The target is a sigma-70 region 2 domain protein from Granulicella tundricola: MSTAGVFAQSDAILFARVQAGDEKVMGLLYDLYSSVVYSIALAVVSSTDNAEDVLHETFMQLWREPTSFALRDGSLKASLATSTFRRAVQVRDKYQAAAFTASKNKEETL

The starting design is a 77-residue minibinder: MTEEEYDLLEEILDMIESGDYDEEDLIDKIEDAVFAAALEDDDDDNIMLTFVLMIIRKVYQGRGSIRGILRRLRRSR

Here is the predicted structure of the unmutated complex.
């Protein structure tokens, strides 16, 4: 039994099942990939609450708009990882802009 | 880690040190590194992911010393 061939086919099959509305597959994907996705989100944002929001919104985007995930090299894991990185940066920039406006006095002192 | 992975990490560190980069170019390079790290097998110690997370923390949280550790690892193999 070729495990490598099954894994590559599994990501494509799992992705197709998400597109077909299979809720159970979302739970499987979360179990498989949430740790990596969360680690990336947390490295970008300073708050565990914000990192959890980014993690969950990444998976919600997969559920709501699966075609928005372009599967590079057939890897759903890599697509989730890059999506969470981009989302986390956008979230951080949004909060940094708000904080930056409120407390600009410190920037000039390094 | 492959030589290509080492080269990508060194390129990102060079961008950070120089400060001469468009923010979008830095994000694109880090995204490439995230992609490469995510392709690594989950069963192994994911050294690439470890360095990618260290880089992200350095860029966005201002923490860590990376280049010395990376070069010692590259030389020791």
């Amino acid at each position: 039994m070729s495990t490598a061939g099954v894994f590559a086919q599994s990501d494509a099959i799992l992705f197709a099942r998400v597109q077909a509305g299979d809720e159970k597959v979302m739970g499987l994907l979360y179990d498989l990939y949430s740790s990596v996705v969360y680690s990336i989100a947390l490295a970008v944002v300073s708050s565990t609450d914000n990192a959890e929001d980014v993690l969950h919104e990444t998976f919600m985007q997969l559920w709501r708009e699966p075609t928005s995930f372009a599967l590079r090299d057939g890897s759903l894991k890599a697509s989730l990882a890059t999506s969470t990185f981009r989302r986390a940066v956008q979230v951080r920039d949004k909060y940094q802009a708000a904080a930056f406006t409120a407390s600009k006095n410190k920037e000039e002192t390094l | 880690m492959t030589e290509e992975e080492y080269d990508l990490l060194e390129e990102i560190l060079d961008m950070i040190e120089s400060g001469d980069y468009d923010e979008e170019d830095l994000i694109d390079k880090i995204e490439d590194a995230v992609f490469a790290a995510a392709l690594e097998d989950d069963d192994d110690d994911n050294i690439m992911l470890t360095f990618v997370l260290m880089i992200i923390r350095k860029v966005y949280q201002g923490r860590g010393s990376i280049r010395g550790i990376l070069r010692r690892l590259r030389r020791s193999r």

The site is largely helical. Binder helix 2 lies against target A78, A81, T82 and F85, while its E24, D28 and E31 form salt bridges with target R86. Helix 3 covers target S39, I40, A43 and V44 and reaches R92.

None of these binders has been made or tested, so all structures and binding effects are predictions. Each mutant carries substitutions in the binder and is compared with the reference, the best design so far.

## Mutant 1

What do F35->H, Y60->K and Q61->L do? They are computed to be unfavorable. H35 gains a hydrogen bond to target D73, but K60 gives up the tyrosine's packing against target V44, F85, V89 and R92, and L61 loses the hydrogen bonds to the target backbone. Loosening this end of helix 3 is the likely cost.

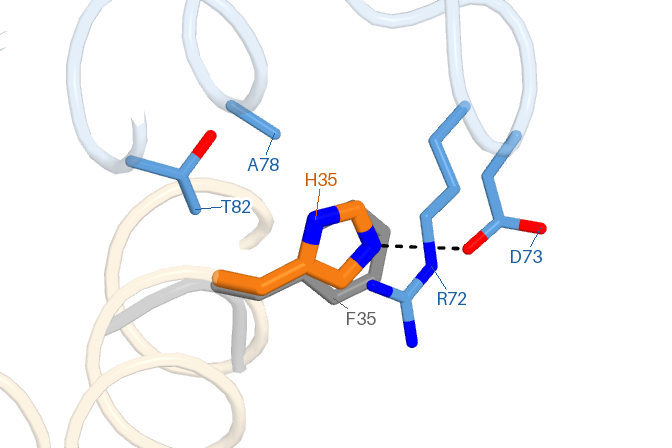
F35->H, with the old side chain gray, the new one orange, and target R72, D73, A78 and T82 blue. These views use one predicted model apiece and draw its polar contacts as dashes; the text goes by what most predictions agree on, which may be fewer bonds.

## Mutant 2

How do E24->G, L53->V and R57->W fare? Predicted binding is reduced. G24 cannot pair with target R86, and the shorter V53 only grazes target S39 and I40. W57 adds contact with target L42, apparently too little to compensate.

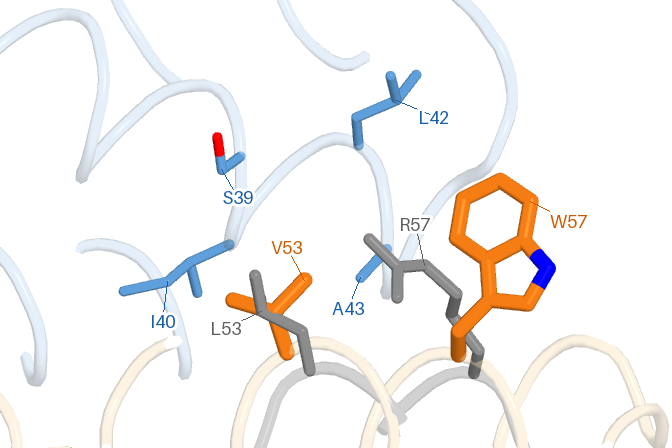
L53->V and R57->W beside target S39, I40, L42 and A43.

## Mutant 3

What follows from A38->M, D44->L and K58->L? The result is a predicted gain, and this mutant becomes the reference. M38 keeps alanine's contacts with target K77 and A78 and extends to V36 and A81. Neither new leucine settles against the target, so methionine filling a nonpolar space is the plausible cause, though it is not tested alone.

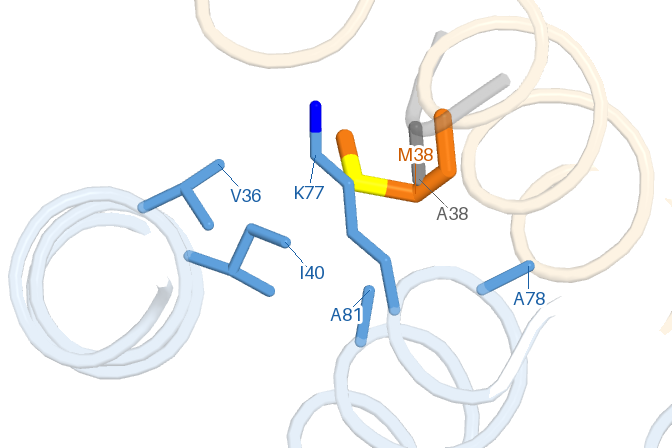
A38->M among target V36, I40, K77, A78 and A81.

## Mutant 4

What is the effect of E24->Q, D32->N and Q61->A? The mutant is predicted to bind worse. Q24 loses the salt bridge to target R86, N32 turns one with target R72 into a hydrogen bond, and A61 drops the bonds to the backbone of target L42 and A43. Any of these polar losses could contribute.

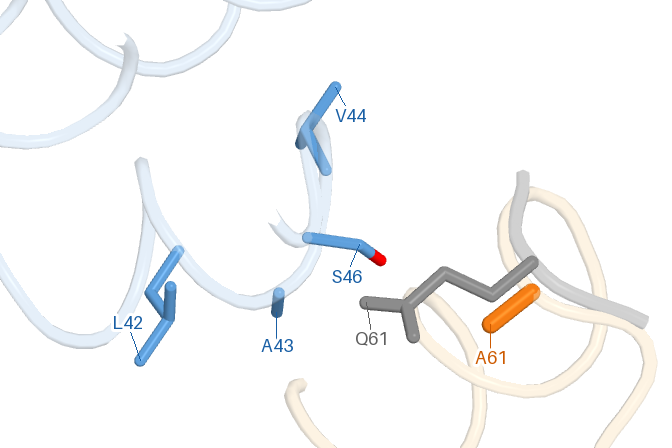
Q61->A near target L42, A43, V44 and S46.

## Mutant 5

Where do V34->W, D42->Q and L49->P leave the design? It comes out far behind in the prediction. W34 reaches target I40 and F85 but leaves T82, while binder L53, R57 and Q61 all lose packing. The bulky ring may push helix 3 away, or proline may distort that helix.

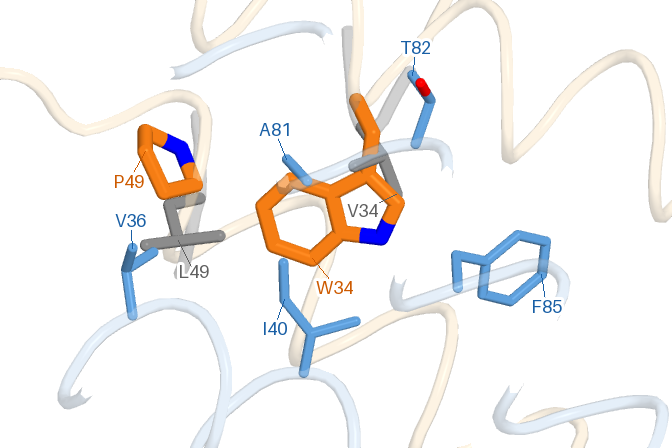
V34->W and L49->P with target V36, I40, A81, T82 and F85.

## Mutant 6

What happens with E23->M, F35->L and Y60->F? They bring a predicted loss. M23 removes a negative charge near target D93, and F60 preserves the tyrosine's contacts. L35 keeps target R72 but loses D73, A78 and T82, a possible cause that cannot be separated from the other substitutions.

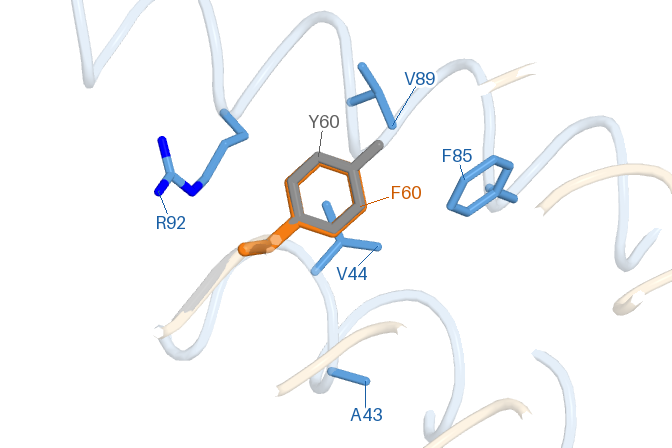
Y60->F against target V44, F85, V89 and R92.

## Mutant 7

How does the design respond to F35->I, L49->K and L53->F? Predicted binding is essentially unchanged, and the reference stays. I35 loses target D73 and A78, while F53 adds target A43 to S39 and I40. K49 only brushes target V36, as leucine does. The changes may offset one another.

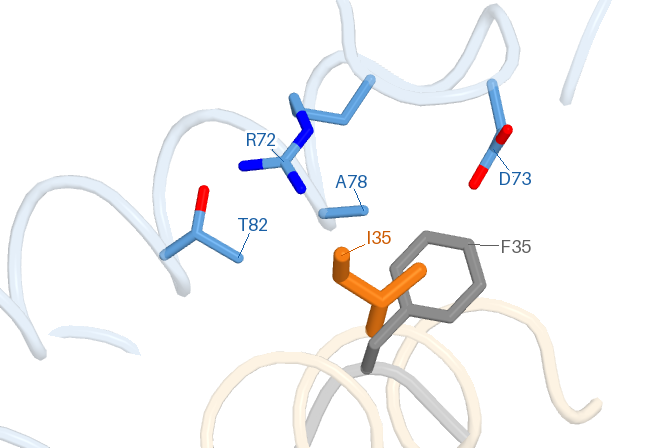
F35->I beside target R72, D73, A78 and T82.

## Mutant 8

What comes of E31->D, M38->K and Y60->E? The predicted loss is large. No reliable binding arrangement emerges, so the new contacts are unknown. In the reference, M38 and Y60 cover nonpolar target residues such as V36 and V44, where burying a charge is probably costly. D31 may also be too short to pair well with target R86.

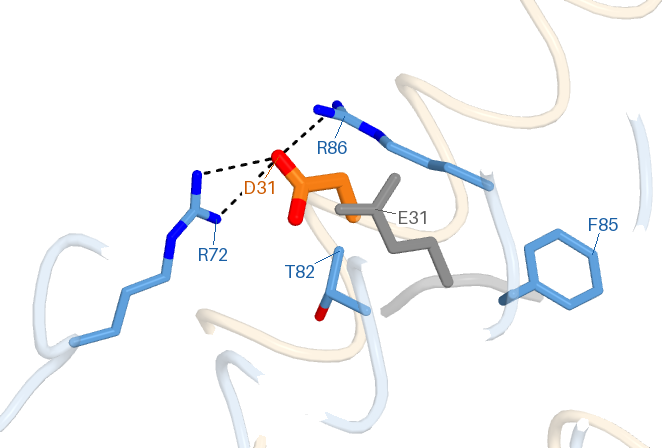
E31->D with target R72, T82, F85 and R86.

## Mutant 9

What about D28->G, I56->E and Q61->K? They are computed to be strongly unfavorable, and the binder cannot be placed with confidence. In the reference, I56 rests on target A43, V44 and F85, a greasy patch unlikely to welcome glutamate. The side chains that bond to target R86 from position 28 and to the target backbone from position 61 are also replaced.

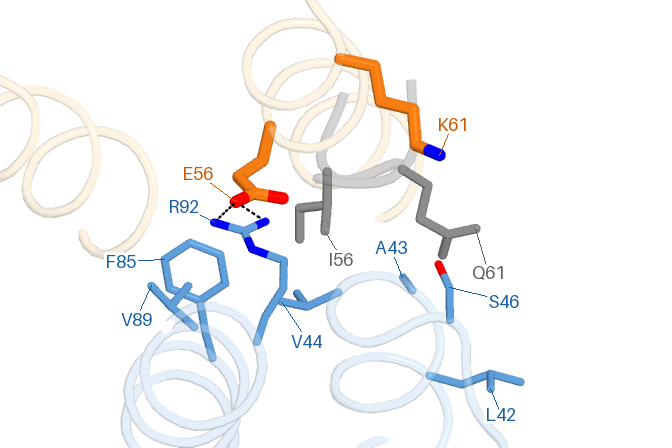
I56->E and Q61->K near target L42, A43, V44, S46 and F85.

## Mutant 10

How do I27->Q, I30->F and V34->Y affect the design? It is predicted to bind much worse, with no dependable model of the complex. In the reference, I30 meets target F85, and V34 meets target A81 and T82. Aromatic rings may overcrowd this close fit between helices.

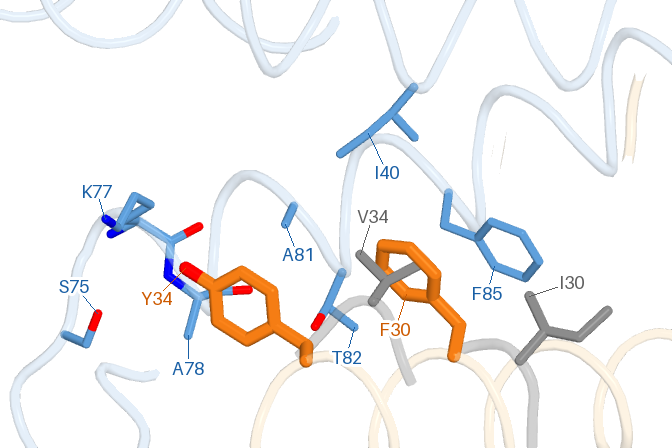
V34->Y and I30->F with target I40, A78, A81, T82 and F85.

## Mutant 11

What do D32->E, Y60->S and Q61->E bring? Predicted binding stays about level, so they are not kept. E32 loses the salt bridge to target R72. S60 still touches target V44 and hydrogen-bonds to R92, while E61 bonds to target S46. New contacts, from binder I27 to target F85 and V89 and from binder E23 to target R92, may make up for the missing ring.

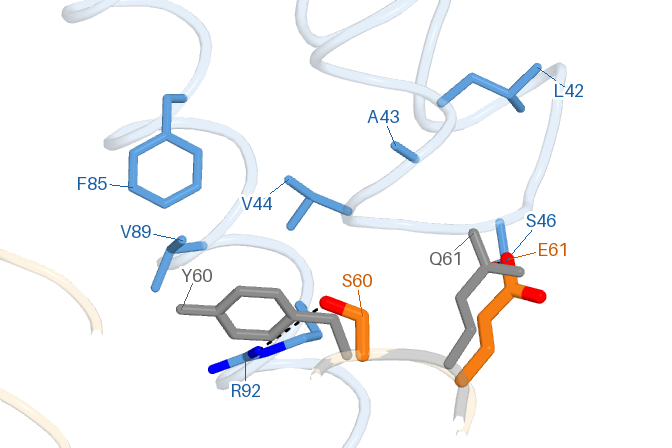
Y60->S and Q61->E beside target V44, S46, F85, V89 and R92.

## Mutant 12

How do V34->I, M38->R and R57->V turn out? Predicted binding is sharply reduced. I34 adds target F85 and V57 retains target A43, but R38 loses all of methionine's packing against target V36, K77, A78 and A81. A positive charge probably suits this nonpolar space beside a lysine poorly.

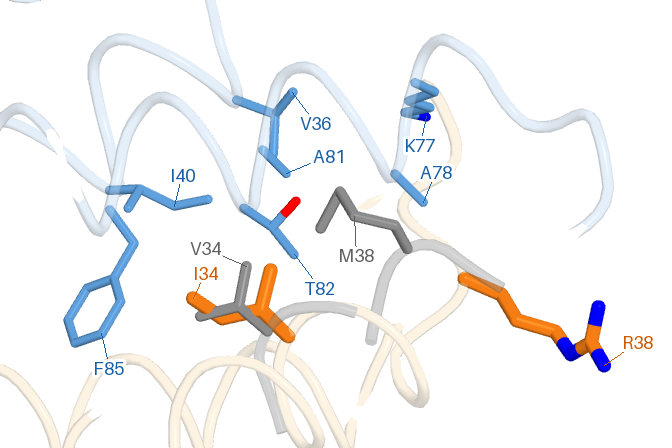
V34->I and M38->R among target V36, K77, A78, A81, T82 and F85.

## Mutant 13

What results from F35->Y, L53->Q and Q61->S? The mutant falls far behind in the prediction. The new residues hydrogen-bond to target D73, S39 and S46, respectively. However, Q53 gives up packing on target I40, and S61 no longer reaches the backbone of target L42 and A43. The new bonds seem a poor exchange.

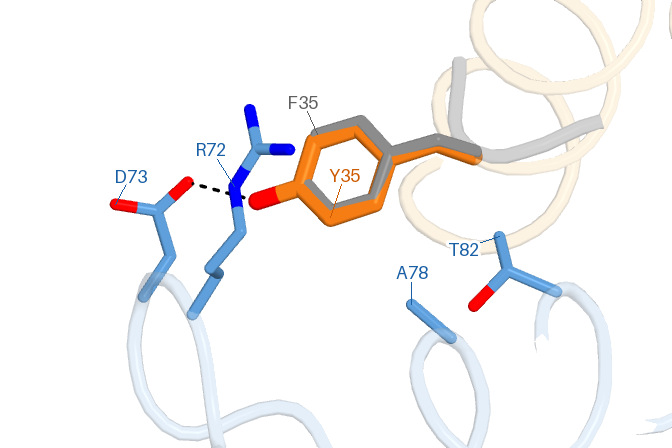
F35->Y near target R72, D73, A78 and T82.

## Mutant 14

Where do D28->H, M38->Y and D42->Y lead? They give a large predicted loss. H28 replaces the salt bridge to target R86 with a hydrogen bond, and Y42 makes no lasting contact. Y38 keeps methionine's partners and adds target I40. The contacts do not explain so large a drop, though the lost charge or a poorly fitting ring may contribute.

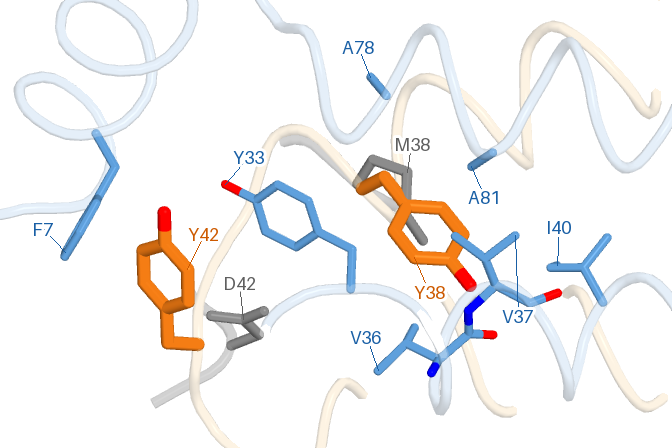
M38->Y and D42->Y with target V36, I40, A78 and A81.

## Mutant 15

What do F35->Y, L39->N and D42->E do? Predicted binding is about unchanged, and the reference stands. Y35 trades packing on target R72 and T82 for a hydrogen bond to D73, while N39 and E42 have no stable target partner. Tolerance of Y35 here suggests that mutant 13 suffers mainly from its helix 3 substitutions.

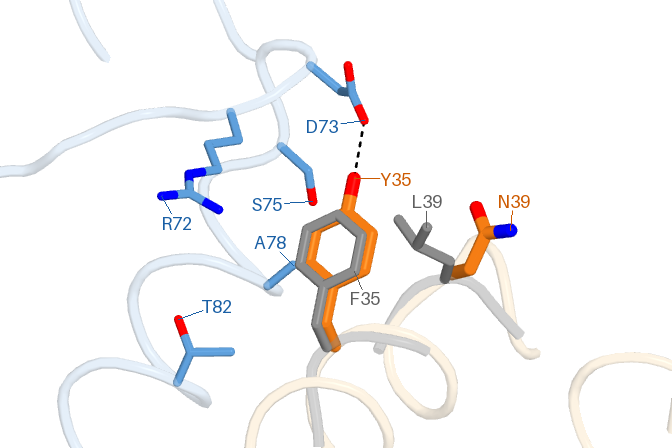
F35->Y and L39->N beside target R72, D73, S75, A78 and T82.

## Mutant 16

How do E10->M, F35->H and D41->P fare? The mutant comes out ahead in the prediction and becomes the reference. H35 leaves target T82 but stays against R72 and A78 and hydrogen-bonds to D73. A polar ring may suit this charged loop. M10 and P41 make no persistent target contact but could act through the binder's fold, so the credit remains uncertain.

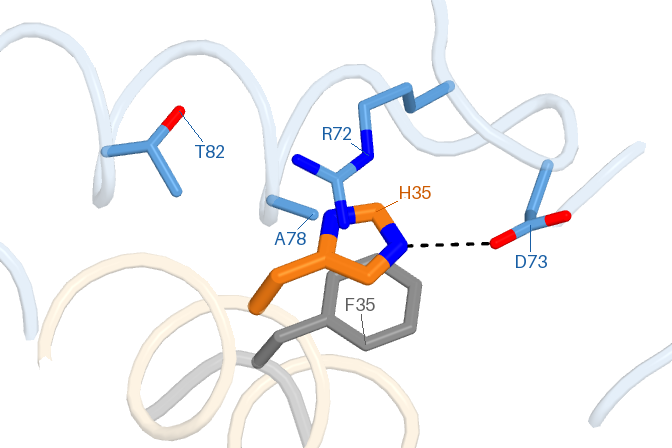
F35->H against target R72, D73, A78 and T82.

## Mutant 17

What follows from E31->M, Q61->E and S65->N? Predicted binding is greatly reduced. M31 still lies against target T82, F85 and R86 but cannot form the salt bridge. E61 exchanges the bonds to target L42 and A43 for one to S46, and N65 stays off the interface. Since mutant 11 tolerates E61, the lost charge at position 31 is the likelier cause.

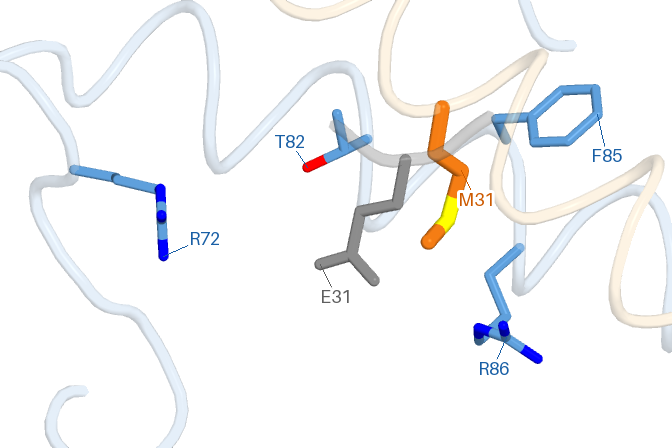
E31->M near target R72, T82, F85 and R86.

## Mutant 18

What happens with E31->L, M38->L and Y60->I? The combination is computed to be highly unfavorable. L38 keeps methionine's partners, but I60 loses target F85 and V89. The binder shifts, and neither L31 nor D28 forms a salt bridge with target R86, again suggesting that this arginine needs acidic partners.

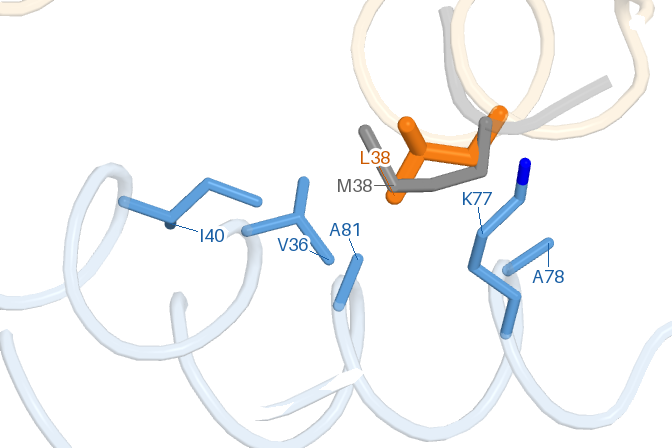
M38->L among target V36, I40, K77, A78 and A81.

## The resulting design

Mutant 16 is the best overall and is predicted to bind far better than the start. It carries A38->M, D44->L and K58->L together with E10->M, F35->H and D41->P.

Its sequence is: MTEEEYDLLMEILDMIESGDYDEEDLIDKIEDAVHAAMLEPDDLDNIMLTFVLMIIRLVYQGRGSIRGILRRLRRSR

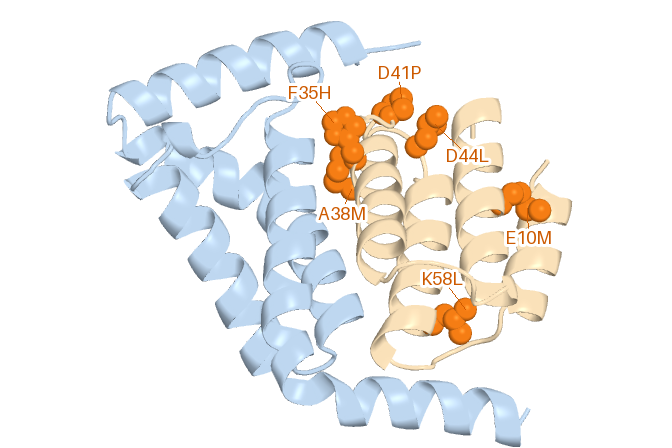
The final complex, with the target pale blue, the binder pale orange and side chains that differ from the start as orange spheres.

## What this target wants

The predictions favor a closely fitted nonpolar core bordered by acidic and hydrogen-bonding side chains. Because substitutions come in groups, each position's preference is an inference.

On binder helix 2, they favor E31, supported by E24 and D28, facing target R86. They also favor compact V34 against target A81 and T82, I30 on target F85, and flexible M38 reaching target V36. Position 35 is more permissive, with histidine bonding to target D73 in the best design.

On helix 3, they favor leucine or phenylalanine at 53 over target I40, and I56 against target A43, V44 and F85. Binder Y60 and Q61 supply packing and hydrogen bonds at the edge, although serine and glutamate are tolerated there in one combination.

The changes to avoid are those that accompany large predicted losses: removing or shortening the acid at 31, enlarging 34, putting a charge at 38 or 56 or a ring at 38, making 53 polar, and placing proline within helix 3.